Side-chain swaps in a nanobody designed against a Pseudomonas ABM domain protein

The target was an ABM domain-containing protein from Pseudomonas.

Target sequence: MATECINTIEIRLVEPLDSTFAQTARTYIDGLQAACGCLDYTLTRSPQEAGLWRLTGYWESESLMNRSFDDAPMMQLLDYLIGTGASLSFGRFVSRVTAAHGN

Starting nanobody, numbered sequentially rather than by an antibody scheme: QVQLQESGGGLVQPGGSLRLSCIASGRILDSYRLGWFRQVPGKERTFVSGIHWKNGFKYYVNSVKGRFTISRDRAKNTVYLQMNSLKPEDTAVYYCAAINLRLGKSYWGQGTQVTVSS

Predicted structure:
Amino acid sequence: MATECINTIEIRLVEPLDSTFAQTARTYIDGLQAACGCLDYTLTRSPQEAGLWRLTGYWESESLMNRSFDDAPMMQLLDYLIGTGASLSFGRFVSRVTAAHGN
Amino acid sequence: QVQLQESGGGLVQPGGSLRLSCIASGRILDSYRLGWFRQVPGKERTFVSGIHWKNGFKYYVNSVKGRFTISRDRAKNTVYLQMNSLKPEDTAVYYCAAINLRLGKSYWGQGTQVTVSS
């Protein structure tokens, strides 16, 4: 199925040079990827801002993506991220855009 | 729409305790997380603790684990933050927040001052 929507979590680490973050985060991300309707999750690092990471989830269904925010794998990831003290920002994007609507 | 009103802030000595309350007006949907952020002047607002409205899952930043306890009373539309063993570094304005990731909505209170002075 094609990607219909994505969600993003921008993660600003307190310790920008934490070399264990990506490996640790991957264990929680693997739980997210098992969800029905999830096509992939990618974790990427900003080359311009030390300690800034972006987690992007790719979904075949907006309803399935939105339900995932209340499921146990998301709770566990958020518990880990929040525990580190990181600043989190959340985004959602859909593949269809009309001229009357931005983003 | 959700409106939030905090209470319970004040001045305490190090090692003391305070209990913050946040009363929400309007319907709190099951998918909301309610909780607390704090802000020191000149710094960005940072997360302290939160609770998932339906299932009661609790979140804490590591610096407050074991000292702060979040709880909610769904019948009273109220979330509480019990703050024990307070330290000077806990001094901040504490804001109540209601956040719904499913709907992409957030609401904020006006804040309550907590001051821990030796």
């Amino acid at each position: 199925m094609a990607t219909e929507c994505i969600n993003t979590i921008e993660i600003r680490l307190v310790e920008p040079l934490d070399s264990t973050f990506a490996q640790t985060a991957r264990t929680y991300i693997d739980g997210l990827q098992a969800a029905c309707g999830c096509l992939d999750y990618t974790l990427t690092r900003s080359p311009q801002e030390a300690g800034l990471w972006r987690l992007t989830g790719y979904w075949e269904s907006e309803s399935l993506m939105n339900r995932s925010f209340d499921d146990a794998p998301m709770m566990q990831l958020l518990d880990y991220l929040i525990g580190t003290g990181a600043s989190l920002s959340f985004g959602r994007f859909v593949s269809r855009v009309t001229a009357a609507h931005g983003n | 729409q959700v409106q939030l009103q905090e209470s319970g802030g004040g001045l305490v000595q190090p090692g003391g305790s305070l209990r913050l309350s946040c009363i929400a007006s309007g319907r709190i949907l099951d998918s909301y997380r309610l909780g607390w952020f704090r802000q020191v002047p000149g710094k960005e607002r940072t997360f302290v603790s939160g609770i998932h409205w339906k299932n009661g899952f609790k979140y804490y930043v590591n610096s407050v684990k074991g000292r702060f306890t979040i709880s909610r009373d769904r019948a009273k539309n109220t979330v509480y933050l019990q703050m024990n063993s307070l330290k000077p570094e806990d001094t901040a304005v504490y804001y109540c927040a209601a956040i719904n990731l499913r709907l992409g909505k957030s609401y904020w209170g006006q804040g309550t001052q907590v001051t821990v002075s030796s």

The structures and effects on binding described here were computed, so they are plausible estimates rather than measurements.

In the R33H/F57Y mutant, the predicted interaction with the target was greatly weakened. In the parent sequence, Arg33 of the binder's CDR1 formed a salt bridge with target Asp70, hydrogen-bonded to the Phe69 backbone and lay against Met75, while Phe57 of CDR2 rested on target Met75 and Asp79. The mutant could not be placed reliably. A short, mostly neutral histidine probably could not stand in for arginine, though the two swaps were not separated here. Neither was kept.

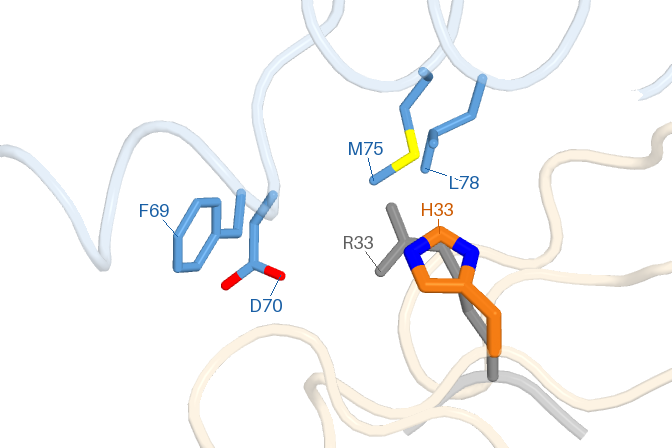
R33H beside target Phe69, Asp70, Met75 and Leu78, with the old side chain gray, the new one orange and target residues blue. In every panel, a dashed line is a polar contact in that particular model; some don't hold up in repeat predictions, and the text doesn't count them.

With K54R/L103R, the predicted affinity fell below that of the parent sequence. Neither lysine nor arginine at CDR2 position 54 made a lasting contact, and CDR3 position 103 only grazed target Arg92 before and after. The contacts did not explain the loss, although repulsion between the new Arg103 and target Arg92 was a possibility.

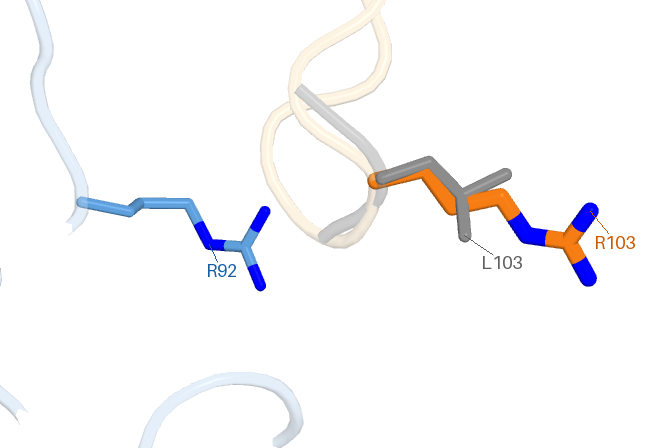
L103R near target Arg92.

As a result of F57Y alone, the computed affinity decreased. The tyrosine still lay against target Met75 and Asp79 and added a hydrogen bond to Asp79, but binder Arg33 lost its packing against Met75. The new bond, which would have to compete with water, may not have repaid that loss.

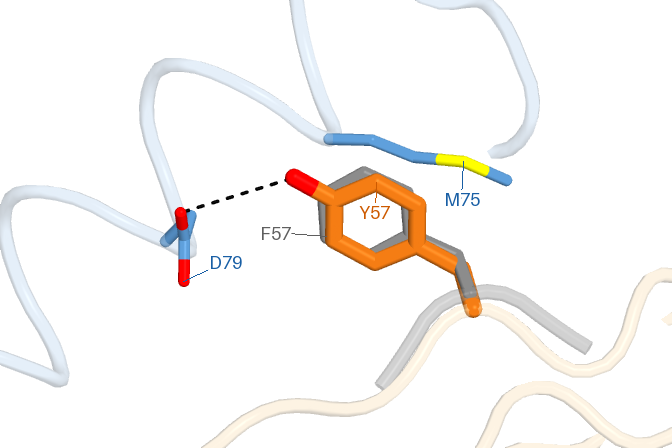
F57Y with target Met75 and Asp79.

The modelled interaction of the L101R/G104R mutant lost much of the parent sequence's strength, and no dependable binding mode emerged. In CDR3, Leu101 had nestled against target Phe69 and Phe90, while Gly104 just brushed target Arg92. A charge on that greasy aromatic patch or a bulky cation near Arg92 could each have been costly.

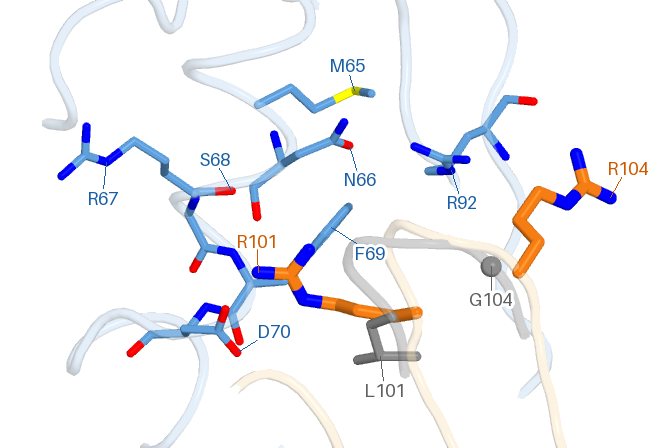
L101R/G104R laid onto the parent's pose, with target residues Met65 through Asp70 and Arg92.

In the R33M mutant, the predicted interaction was severely weakened, leaving the binder's position uncertain. Methionine could in principle still lean on target Met75, but it has neither the charge for Asp70 nor a donor for the Phe69 backbone. This single swap suggested that the polar tip of binder Arg33 mattered.

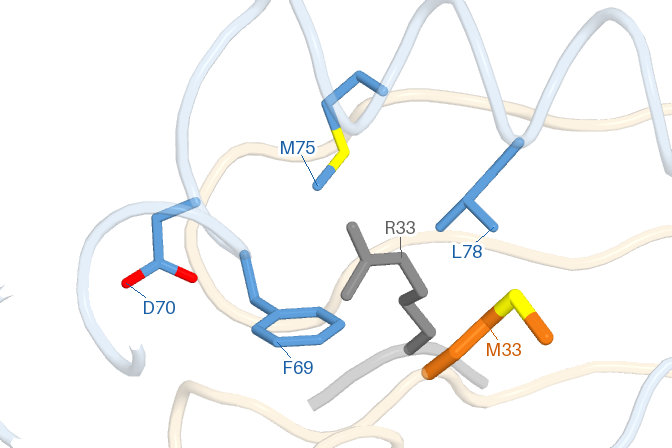
R33M among target Phe69, Asp70, Met75 and Leu78.

With N55Y/Y59K, both in CDR2, the expected affinity fell sharply and no convincing complex was found. Binder Asn55 had only skimmed target Asp70 and Met75, whereas binder Tyr59 had covered Leu78, Asp79 and Ile82 on a target helix. Losing that ring seemed the likelier cause, though added bulk at position 55 could have contributed.

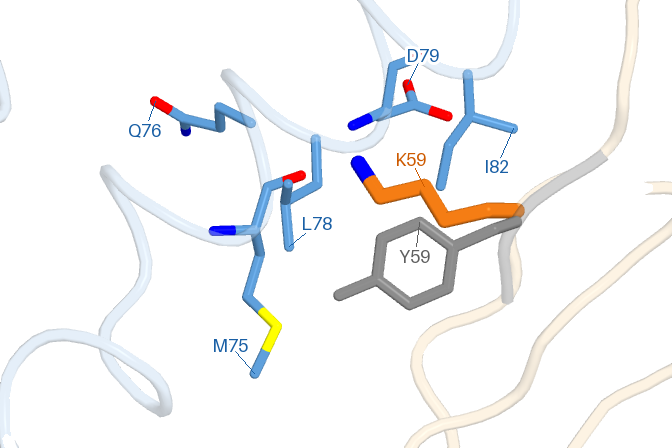
Y59K superimposed on the parent's pose, near target Met75, Leu78, Asp79 and Ile82.

As a result of S31Y/R102D, predicted affinity decreased steeply, with no reliable placement of the binder. Arg102 of CDR3 had lain along target Asn66 and Arg67, paired with Asp70 and used its backbone to hydrogen-bond to Arg92. Aspartate presumably turned the attraction to Asp70 into repulsion. Binder Ser31 in CDR1 had lightly touched the same acid, so a tyrosine there may also have crowded it.

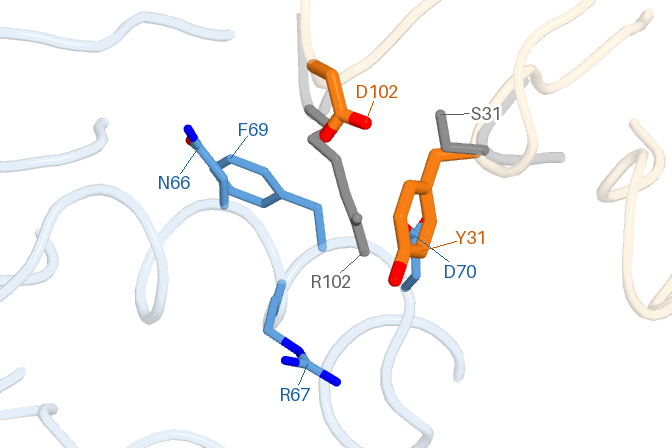
S31Y/R102D laid onto the parent's pose, with target Asn66, Arg67, Phe69 and Asp70.

The interaction computed for the R33Y mutant was far weaker than that of the parent sequence, and its geometry was unresolved. Tyrosine offers bulk and a hydrogen-bond donor, but a rigid, neutral ring apparently could not reproduce arginine's hold on target Asp70 and the Phe69 backbone.

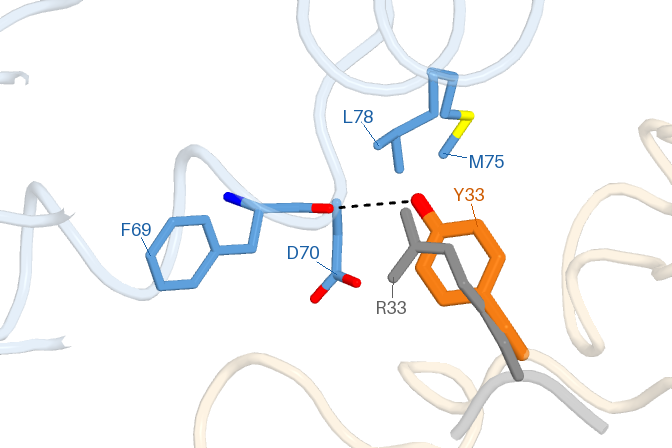
R33Y beside target Phe69, Asp70, Met75 and Leu78.

In the Y59R mutant, the modelled interaction was greatly weakened, without a trustworthy bound structure. Arginine might have paired with target Asp79, but the tyrosine had also rested on Leu78 and Ile82. This stretch of target helix seemed to need a broad, uncharged face more than a complementary charge.

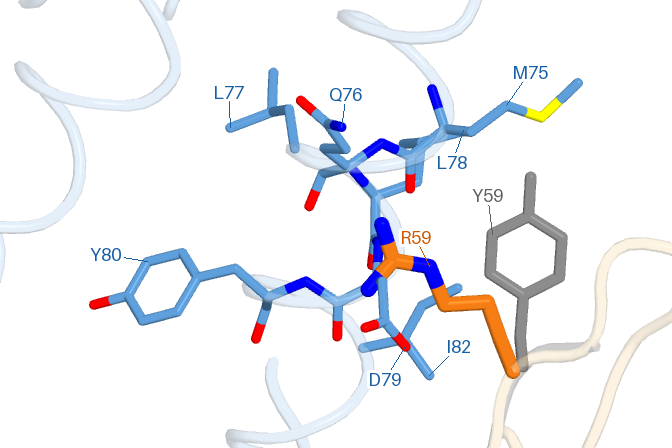
Y59R overlaid on the parent's pose, near target Met75, Leu78, Asp79 and Ile82.

With L101V, the predicted affinity fell a long way, and the binder no longer settled convincingly on the target. Valine is hydrophobic too, but it is shorter and branches next to the backbone. It probably could not reach target Phe69 and Phe90 as leucine had, implying that shape mattered here as well as greasiness.

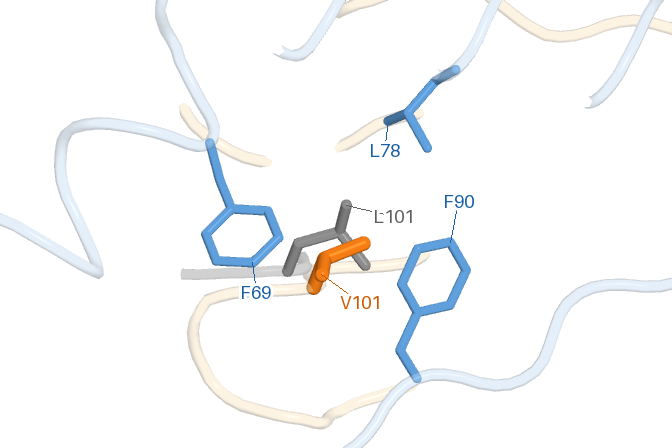
L101V with target Phe69, Leu78 and Phe90.

As a result of R33K, the expected affinity decreased drastically and the binding mode became uncertain. Lysine preserved the positive charge, so charge alone appeared insufficient. Arginine's longer reach and flat guanidinium group, able to engage target Asp70 and the Phe69 backbone together, would explain why histidine, methionine, tyrosine and lysine were all poor substitutes.

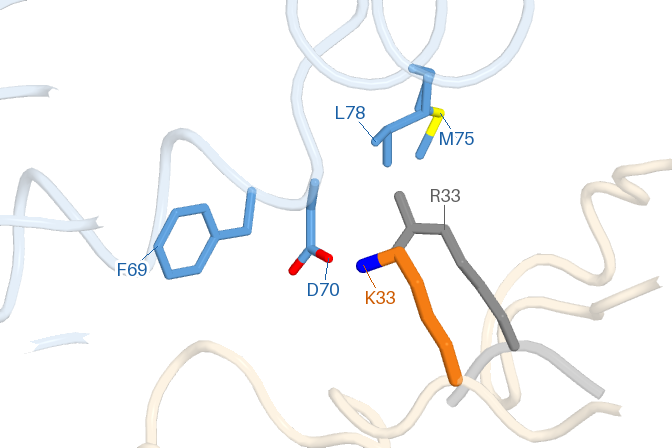
R33K near target Phe69, Asp70, Met75 and Leu78.

The predicted interaction of the S31K mutant lost a great deal of strength against the parent sequence, and no dependable complex was obtained. Serine's glancing contact with target Asp70 did not account for so large an effect. A long cation may have crowded or repelled binder Arg33 and Arg102, which already shared that acid.

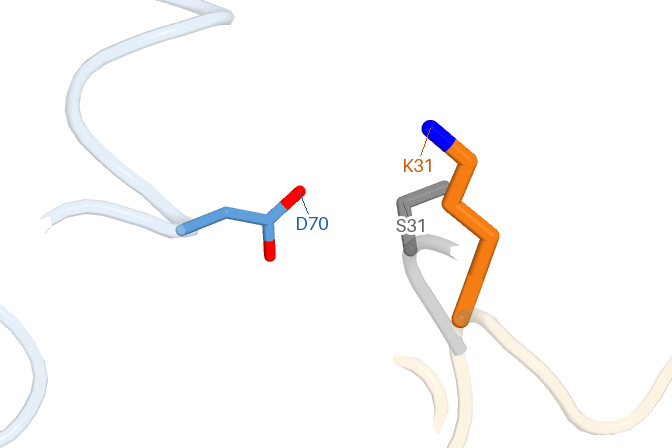
S31K beside target Asp70.

In the S31I/R102Y mutant, the computed interaction was severely weakened and the binder's placement was unclear. Tyrosine at binder position 102 could not keep the salt bridge to target Asp70, and isoleucine put a larger, nonpolar group where binder Ser31 had brushed it. Either swap could have been responsible.

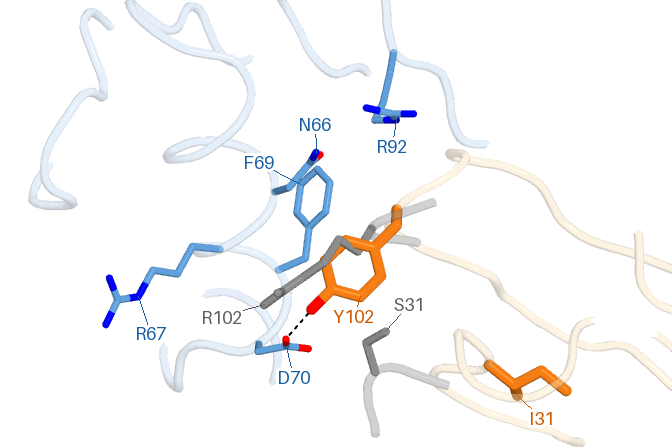
S31I/R102Y with target Asn66, Arg67, Phe69, Asp70 and Arg92.

With R102Y/L103T, the modelled affinity dropped far below that of the parent sequence, again without a credible bound structure. Binder Leu103 had scarcely reached target Arg92, so losing the contacts of binder Arg102 with target Asn66, Arg67 and Asp70 was the more natural explanation, though not an isolated one.

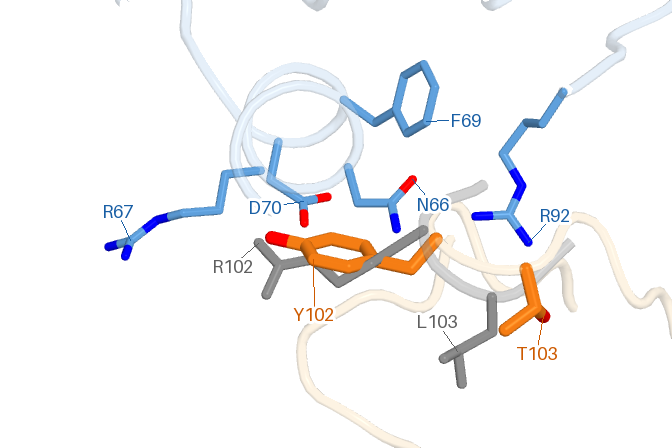
R102Y/L103T laid onto the parent's pose, near target Asn66, Arg67, Asp70 and Arg92.

As a result of Y59S/L101Y, predicted affinity decreased greatly, and the complex was poorly defined. Serine removed the ring that had covered target Leu78, Asp79 and Ile82, while tyrosine may have been too large for leucine's place against target Phe69 and Phe90. Their shares in the loss could not be told apart.

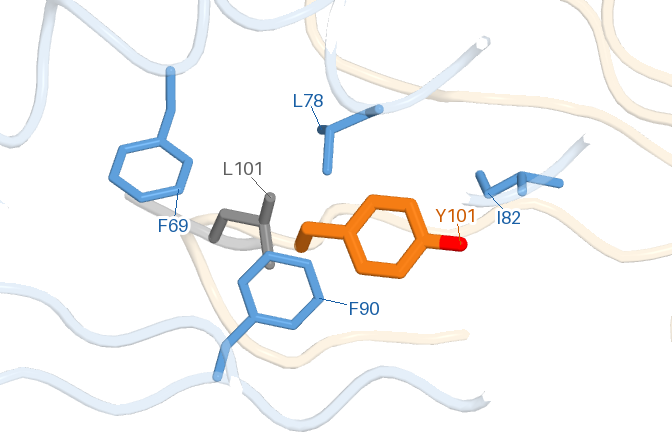
L101Y among target Phe69, Leu78, Ile82 and Phe90.

The interaction expected of the R33F/F57V mutant was much weaker than that of the parent sequence, with no settled orientation. Phenylalanine could not supply arginine's polar bonds to target Asp70 and Phe69, and valine probably offered target Met75 and Asp79 less surface than the ring it replaced.

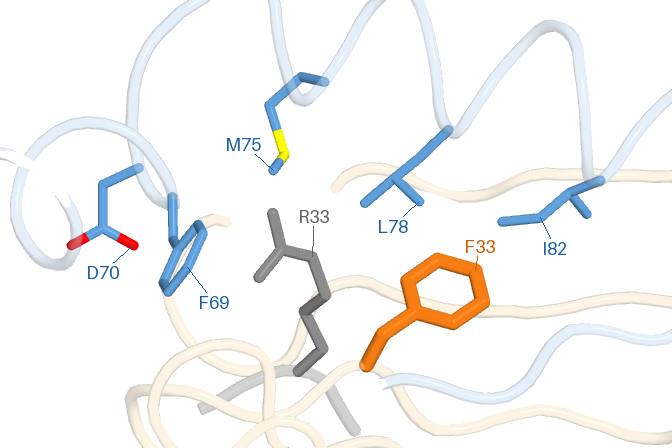
R33F with target Phe69, Asp70, Met75, Leu78 and Ile82.

In the K58T/L103E mutant, the predicted interaction was roughly preserved. CDR2 position 58 still only brushed target Asp79, as did binder position 103 with target Arg92. Framework Asn62 lost its backbone-to-backbone hydrogen bond with target Gly83, and binder Arg102 came away from target Arg67, with little apparent net cost. The swaps were not kept, so the starting design remained the parent sequence.

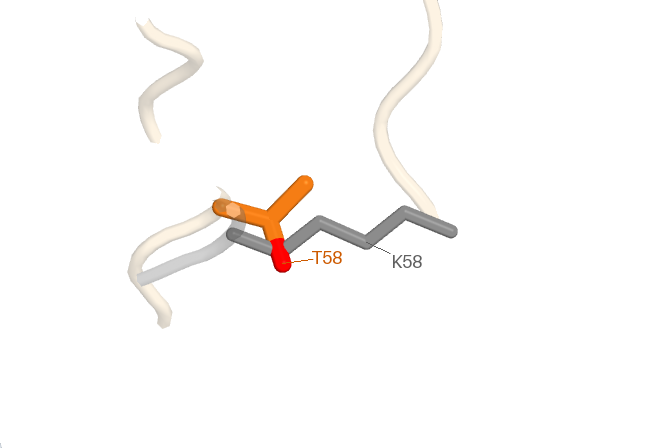
K58T, with no target residue close enough to be drawn.

With S31T, the predicted affinity rose, and this mutant became the parent sequence. Where serine had only grazed target Asp70, threonine packed against it, and the backbone of binder Leu103 gained a hydrogen bond to target Arg92. Adding a methyl group while keeping the hydroxyl seemed to suit a small, polar space that lysine, and perhaps tyrosine and isoleucine, had not fitted.

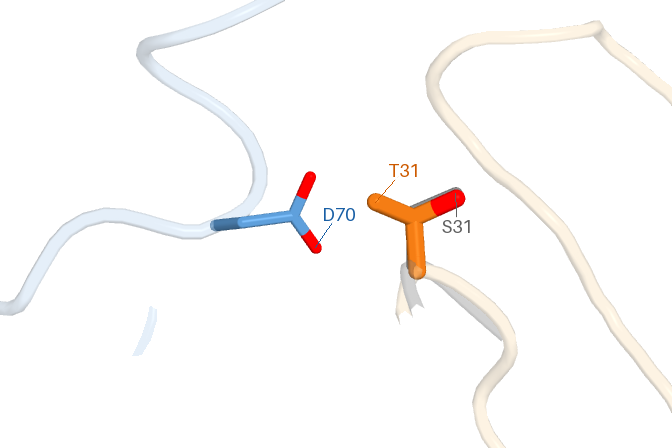
S31T beside target Asp70.

As a result of I28T/L103E, added on top of S31T, the computed affinity increased, and both swaps were kept. CDR1 position 28 had no persistent contact before or after. Binder position 103 lost its backbone bond to target Arg92 and made no stable contact as glutamate. The backbone-to-backbone bond from binder Asn62 to target Gly83 also went, as did the packing of binder Arg102 against target Arg67. The contacts therefore did not explain the gain. Longer-range attraction to Arg92 or the removal of exposed hydrophobic surface may have helped, but neither swap could be credited alone.

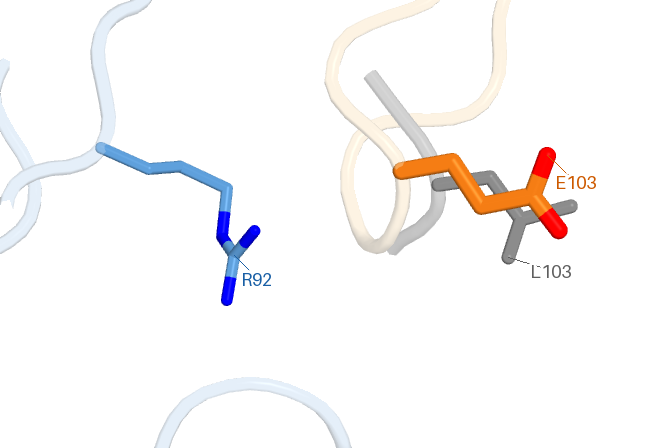
L103E near target Arg92.

The best design overall was I28T/S31T/L103E, which had a confidently modelled interface and was predicted to bind better than the starting nanobody.

Final sequence: QVQLQESGGGLVQPGGSLRLSCIASGRTLDTYRLGWFRQVPGKERTFVSGIHWKNGFKYYVNSVKGRFTISRDRAKNTVYLQMNSLKPEDTAVYYCAAINLREGKSYWGQGTQVTVSS

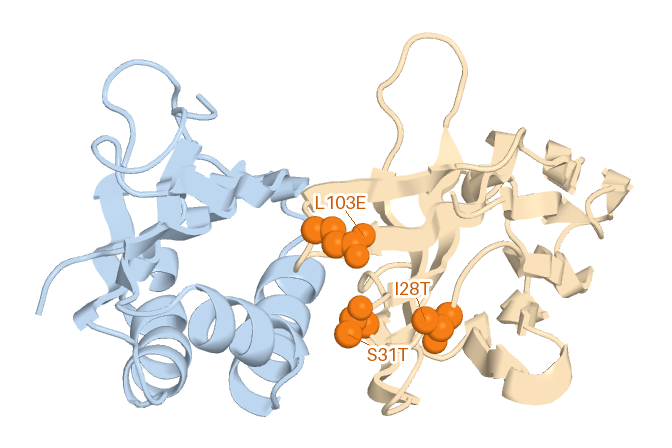
The whole final complex, with the target pale blue, the binder pale orange and the I28T/S31T/L103E side chains as orange spheres.

Taken together, the predictions favored a binder that surrounded target Asp70 with polar partners and covered the hydrophobic surface beside it. In the binder, Arg33 and Arg102 supplied the salt bridges, His52 added a hydrogen bond, and the small, polar Thr31 packed alongside. Binder Leu101 fitted against target Phe69 and Phe90, while the rings of binder Phe57 and Tyr59 covered the target's helical face of Met75, Leu78, Asp79 and Ile82. Framework Phe47 and Asn62 met target Ile82 and Gly83, respectively, although they, like His52, were never varied.

The predictions argued against replacing binder Arg33, even with lysine, shortening Leu101, adding a hydroxyl to Phe57, or putting a positive charge at position 31 or 59. They also favored keeping Arg102, though it was only ever changed alongside another residue. The room for variation lay at the binder's edge, where threonine at 28 or 58 and glutamate at 103 were tolerated in paired swaps, while arginines at 54 and 103 together were disfavored.